# Nanobody designs against a HepT-like domain-containing protein

Target, a bacterial HepT-like domain-containing protein: MDNKLEAKIANEVSRIDKLLNDSGLLFEVCAAREPDFIEISAAALTLHSFYNGLENIILLIVKNIDGAVEQDSQWHKFLFEQAFKANAKRTALFRADLKEALESYLYFRHFVRHSYGSELDWDRLRPLVEKIREVWDATKADLNNFRQNN

Starting nanobody, numbered sequentially along the chain: QVQLQESGGGLVQAGGSLRLSCAASGRTSGILVMGWFRQAPGKEREFVTAINYFFDTINYADSVKGRFTISRDNAKNTAYLQMNSLKPEDTAVYYCAGITAVDSDGYSFGLYWGQGTQVTVSS

All structures and binding effects here are computed estimates, untested by experiment.

## CDR2 and CDR3 on the target's helices

The first mutant combined N52Q and F55S. In CDR2 of the starting design, the initial reference, Asn52 grazed the target's Ser41, while Phe55 lay against its Ala44, Leu45, His48 and Val112. The predicted verdict was destabilizing for binding, and the reference stood. No reliable pose emerged. Serine probably could not cover that largely nonpolar patch, though the two edits were not separated.

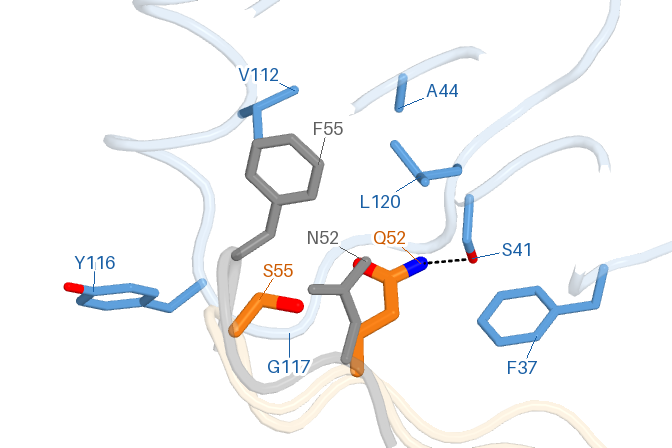
F55S and N52Q near target Phe37, Ser41, Ala44 and Val112, with old side chains gray, new ones orange and target residues blue. Throughout, dashed lines are the polar contacts of just the one model drawn; the text follows the consensus of the predictions, so the two can differ.

F55S came next with D105S, which removed a CDR3 salt bridge to the target's Arg15. This pair yielded a binder predicted to grip less firmly than the reference, and it was dropped. Its placement was uncertain, but the shared F55S edit pointed tentatively to the missing ring.

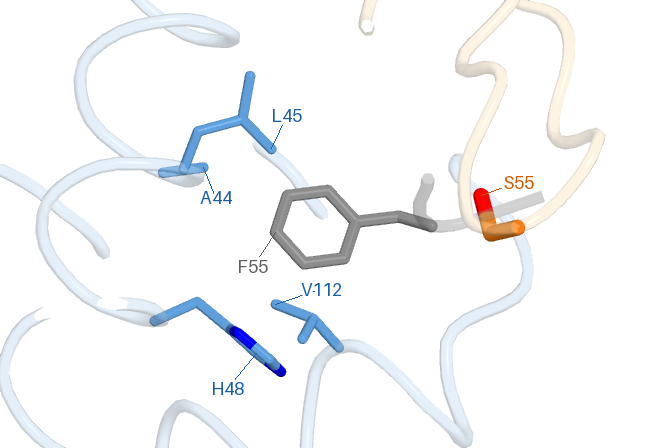
F55S, laid onto the reference pose, beside target Ala44, Leu45, His48 and Val112.

Another mutant joined N52D and F55Q to Y107L and F109L. In CDR3, Tyr107 had hydrogen-bonded to the target's Glu12 and rested on its Arg15 and Ile16, while Phe109 touched its Leu45. The set was notable for impairing predicted binding and was discarded. The model could not settle on a pose. Removing three aromatic rings at once plausibly cost too much buried surface.

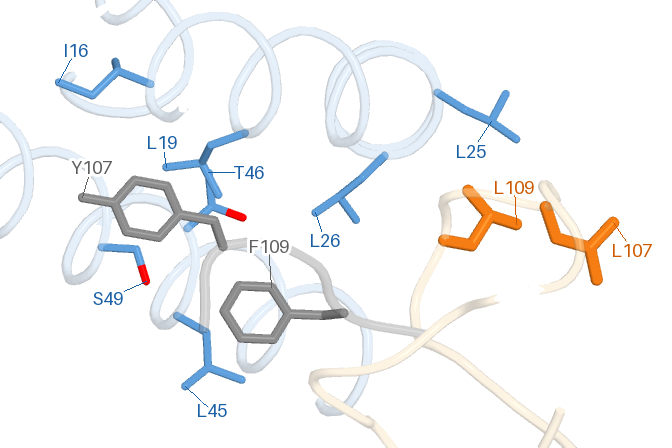
F109L and Y107L, laid onto the reference pose, near target Ile16, Leu19, Leu45 and Ser49.

F54L, S104D, Y107R and G110E followed. The binder's Phe54 had leaned on target Leu45 and His48, and Tyr107 on the helix bearing Arg15; Ser104 and Gly110 had no lasting contacts. Were the binder to take on these edits, the model indicated, it would lose binding strength, so none was kept. No dependable pose showed why, although an arginine at 107 might have been repelled by the target's Arg15.

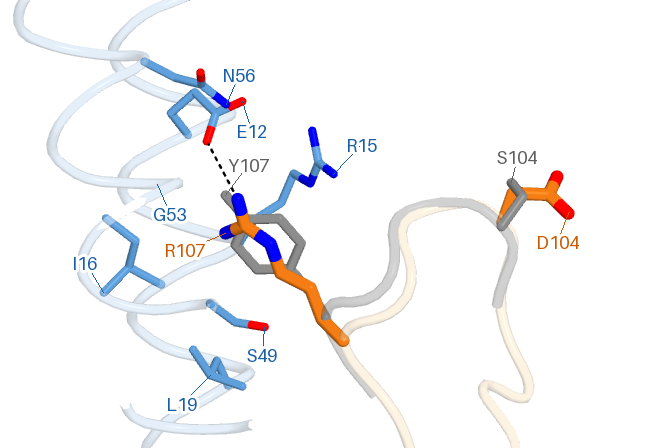
Y107R and S104D near target Glu12, Arg15, Ile16 and Leu19.

## Around the target's Leu45

L32F, F55L, Y107E and F109G altered the tyrosine beside the target's Glu12 and three binder residues that met its Leu45, including Leu32 in CDR1. Relative to the reference, predicted binding deteriorated, and the mutant was set aside. Its contacts could not be assigned. Glycine at 109 may have left a gap, and glutamate at 107 may have disfavored the nearby acid.

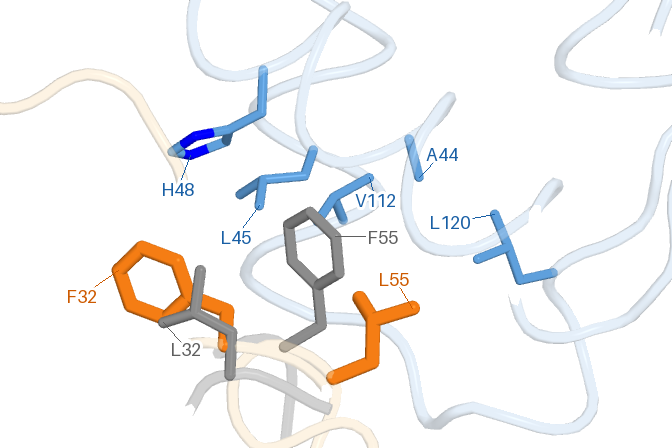
F55L and L32F near target Ala44, Leu45, His48, Val112 and Leu120.

L32E, F54V, I99R and F109W all changed neighbors of the target's Leu45. Ile99, in CDR3, had also touched target Ile38, Ser41 and Ala42. With these modifications computed affinity fell, and the reference stayed. No convincing complex formed in the model. Burying two charges against a mostly nonpolar helix face was a likely penalty.

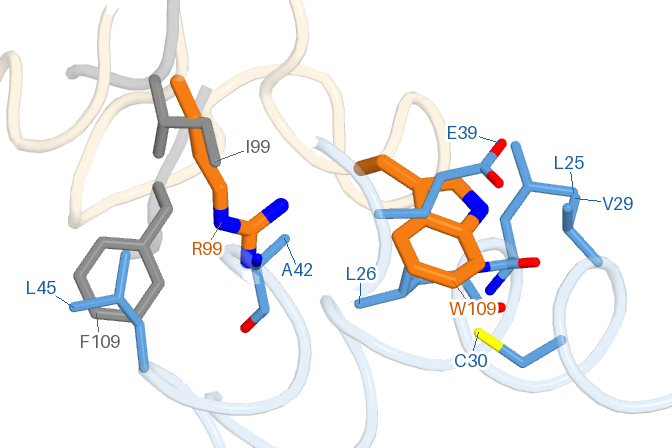
F109W and I99R, laid onto the reference pose, near target Leu26, Glu39, Ala42 and Leu45.

F55Q was then paired with S108R, replacing the ring over the target's Ala44 and Val112 and a serine that hydrogen-bonded to its Asp22. The modeled verdict was destabilizing, and neither edit was retained. The pose was unresolved, leaving no evidence that arginine reached Asp22. Glutamine was probably a poor substitute for the flat, hydrophobic ring.

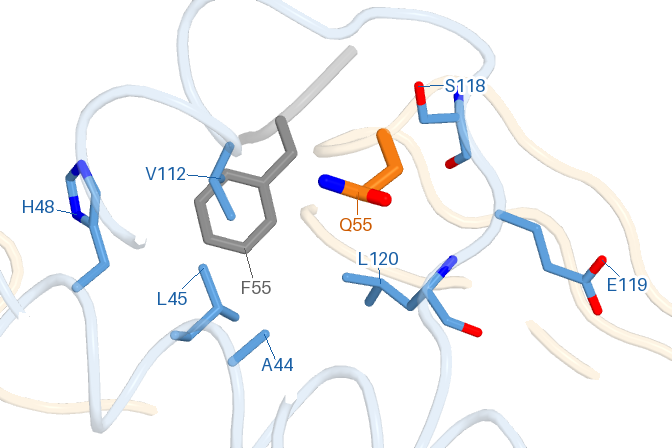
F55Q beside target Ala44, Leu45, His48, Val112 and Leu120.

L32F and I99T changed two aliphatic binder residues that shared the target's Leu45. The resulting binder was expected to hold the target less firmly and was not carried forward. It could not be placed with confidence. Threonine may have underfilled the space beside target Ile38 and Ala42, or phenylalanine may have crowded it.

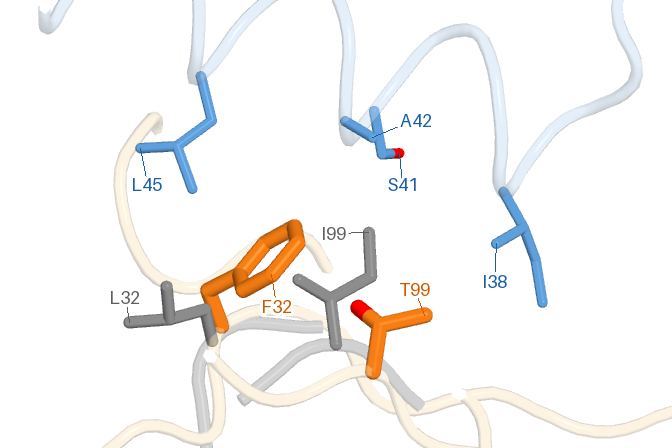
I99T and L32F near target Ile38, Ser41, Ala42 and Leu45.

F54L and F109L exchanged two rings on the target's Leu45 for leucines. The pair was worth noting because it impaired predicted binding, leaving the reference unchanged. Again there was no trustworthy pose. Both positions had stayed hydrophobic, which suggested that size or shape mattered at one or both.

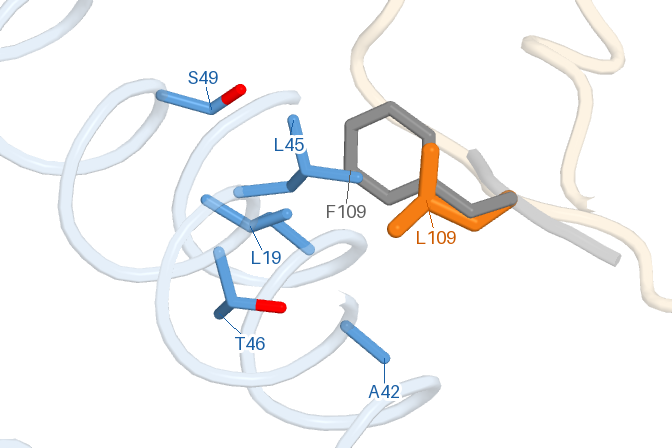
F109L near target Leu19, Ala42, Leu45, Thr46 and Ser49.

## CDR3 near Arg15 and Asp22

F54V, F55V, Y107N and S108H replaced both CDR2 rings beside the target's His48 and the CDR3 residues that hydrogen-bonded to its Glu12 and Asp22. Adopting them was predicted to bring a loss of binding, so they were left behind. The binding arrangement was indeterminate, but the shorter side chains at 54, 55 and 107 presumably covered less of the target.

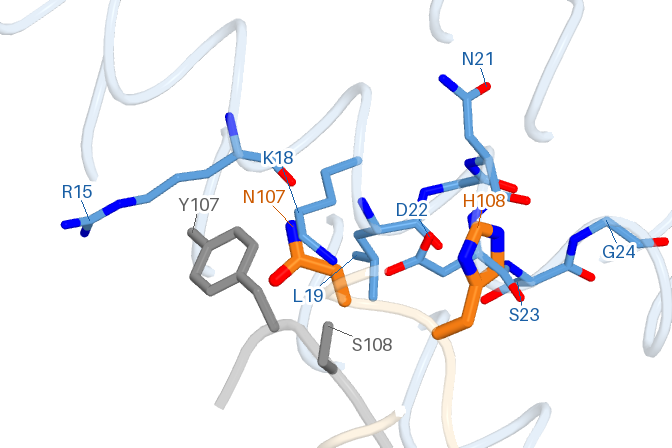
Y107N and S108H, laid onto the reference pose, near target Arg15, Lys18, Leu19 and Asp22.

V102L and D105G both lay in CDR3. Val102 had no consistent target contact, whereas Asp105 formed the salt bridge with the target's Arg15. Relative to the reference, predicted binding improved greatly, and this mutant became the new reference.

Leu102 still made no regular contact, and Gly105 only brushed Arg15. The binder's Ser108 lost its hydrogen bond to target Asp22, but Tyr107 gained packing against target Leu19 and Gly53. Glycine permits backbone angles that other residues resist, so it may have let the loop seat the tyrosine better. A contribution from Leu102 could not be excluded.

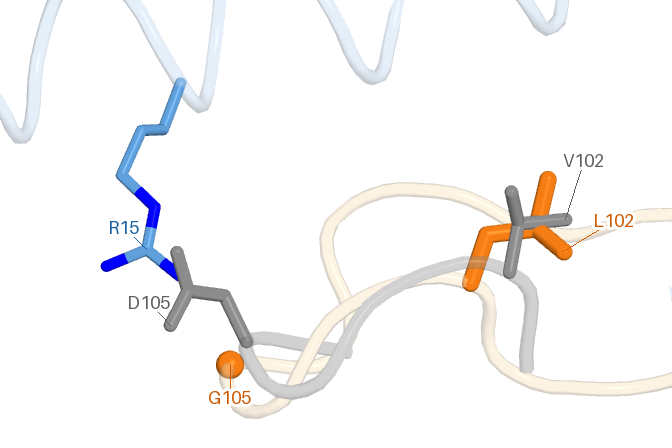
D105G and V102L, shown with target Arg15.

## CDR2 against Phe37 and the 117–120 loop

A50I and F54M changed an alanine touching the target's Phe37 and the ring on its Leu45 and His48. Through these edits modeled affinity rose, and the mutant took over as the reference.

Ile50 reached target Ile38 as well as Phe37, while Met54 kept both of the ring's partners. Along the target's loop, the binder's Thr57 gained contact with Leu120, Asn59 met Glu119, and Ile58 formed a backbone hydrogen bond with Ser118. The binder's own Phe37, in the framework, lost contact with target Asp36. The gain may have come from CDR2 settling closer to that loop, though neither edit could be credited alone.

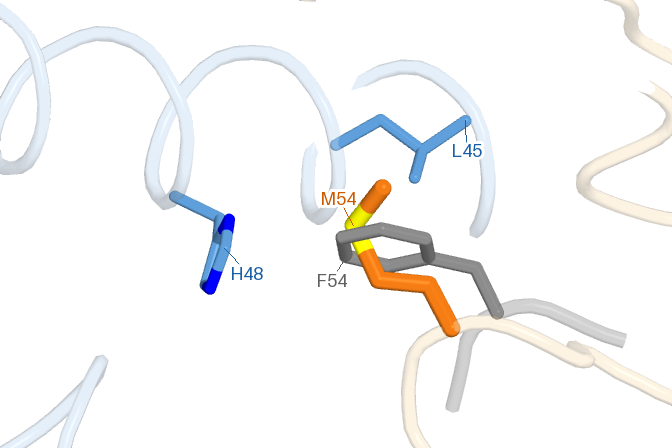
F54M beside target Leu45 and His48.

I50A, M54K, T57V and L111F came together. In the reference, Ile50 touched target Phe37 and Ile38, Met54 touched Leu45 and His48, Thr57 touched Ser118 and Leu120, and Leu111 in CDR3 touched Ile38. The predicted verdict was stabilizing, and all four edits passed into a new reference.

Val57 added target Phe37 and Glu119 to its contacts, and Phe111 met Ala42 instead of Ile38. Ala50 retained only Phe37, and Lys54 only Leu45, presumably through its hydrocarbon stem. The binder's Asn52 now packed against target Phe37 and hydrogen-bonded to Ser41, and the framework contact with Asp36 returned. The links from binder Ile58 and Asn59 to the target's loop, including two hydrogen bonds, were lost. Better packing around the target's Phe37 plausibly outweighed those losses.

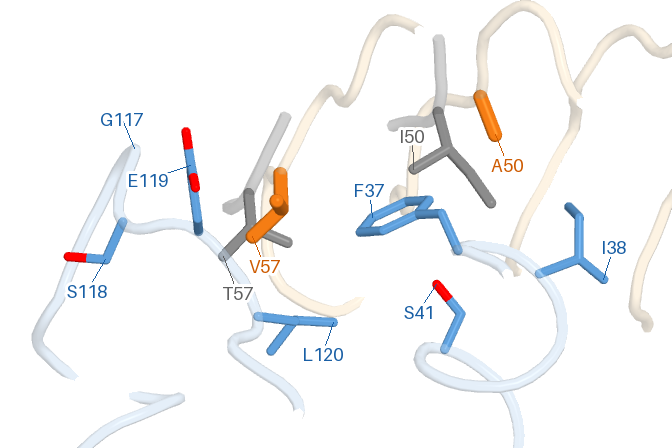
T57V and I50A near target Phe37, Ile38, Ser41 and the loop from Gly117 to Leu120.

## Aromatic contacts and their neighbors

D103S and Y107L returned to CDR3. By now Asp103 held a salt bridge with the target's Arg15, while Tyr107 hydrogen-bonded to its Glu12 and packed on Arg15, Ile16, Leu19 and Gly53. The pair yielded a binder predicted to grip far less firmly, and the reference was kept.

Ser103 made no stable contact. Leu107 kept Arg15, Ile16 and Leu19 and added Ser49, but lost Glu12 and Gly53. The binder's backbone gained a hydrogen bond from Gly105 to target Arg15 and lost one from Gly106 to target Ser49. Nonpolar packing apparently could not replace the missing polar interactions, though the cost of each edit remained unknown.

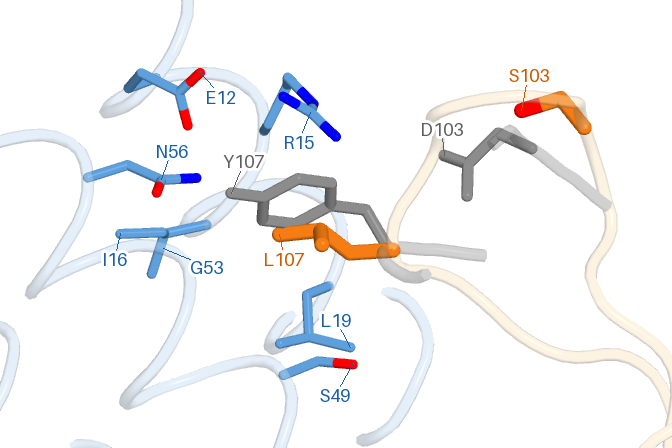
Y107L and D103S near target Glu12, Arg15, Ile16, Leu19, Ser49 and Gly53.

F55K and N59V altered CDR2, where Phe55 covered target Ala44, Leu45, His48, Val112 and now Leu120, and Asn59 touched target Phe37. This mutant was notable for severely impairing predicted binding and was rejected. It had no credible pose. A charge in the nonpolar site at 55 seemed the likelier cause, since every mutant that replaced this phenylalanine had scored behind its reference, albeit always with other edits.

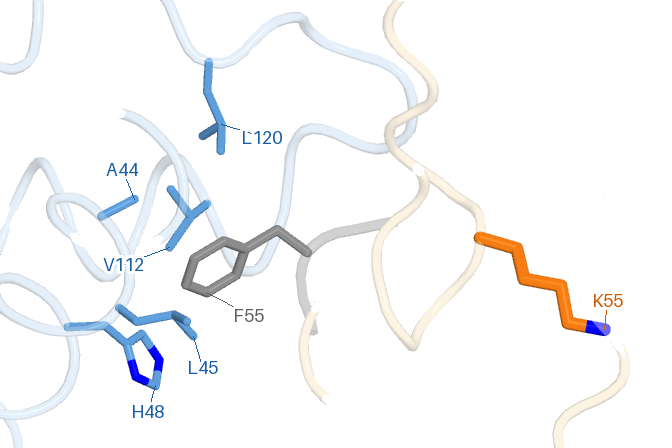
F55K, laid onto the reference pose, beside target Ala44, Leu45, His48, Val112 and Leu120.

D56S and F111W replaced an aspartate that skimmed the target's Gly117 and the ring on its Ala42. Were the binder to take them on, the expected result would be essentially no change in binding, so the reference remained. Ser56 had no persistent contact, while Trp111 spread across target Leu26, Ile38, Glu39 and Ala42. The contacts did not explain why this broader coverage brought no net gain.

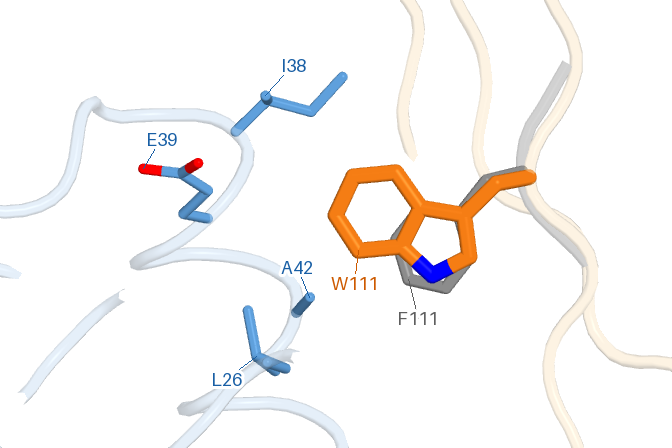
F111W beside target Leu26, Ile38, Glu39 and Ala42.

## The interface as a whole

The best design carried F54K, T57V, V102L, D105G and L111F, with position 50 back at alanine. It had a confidently modeled interface and was predicted to bind far better than the start.

Its sequence was: QVQLQESGGGLVQAGGSLRLSCAASGRTSGILVMGWFRQAPGKEREFVTAINYKFDVINYADSVKGRFTISRDNAKNTAYLQMNSLKPEDTAVYYCAGITALDSGGYSFGFYWGQGTQVTVSS

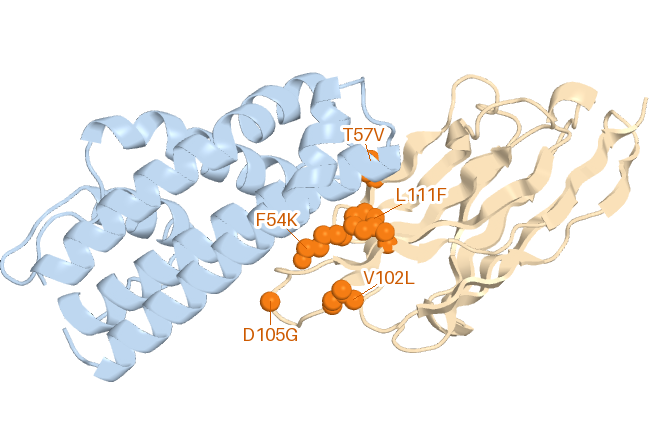
The whole final complex, with the target pale blue, the binder pale orange and side chains that differ from the start as orange spheres.

The predictions favored a hydrophobic cluster around the target's Leu45, built from binder Leu32, Phe55, Ile99 and Phe109. The case for an aromatic ring was strongest at 55, whereas 54 accommodated the long, flexible methionine and lysine. Around the target's Phe37, they favored compact packing from Ala50 and Val57, with Asn52 hydrogen-bonding to target Ser41. Position 111 accepted either phenylalanine or tryptophan over target Ala42.

In CDR3, the favored arrangement was Tyr107 spanning the target's Glu12 and Leu19, an acid at 103 facing its Arg15, and glycines at 105 and 106. The starting polar contacts from binder Asp105 and Ser108 appeared dispensable.

The predictions argued against replacing Phe55 or Tyr107, shrinking Phe109, and putting polar or charged side chains at 99. Because every mutant combined edits, these preferences remained inferences about individual positions.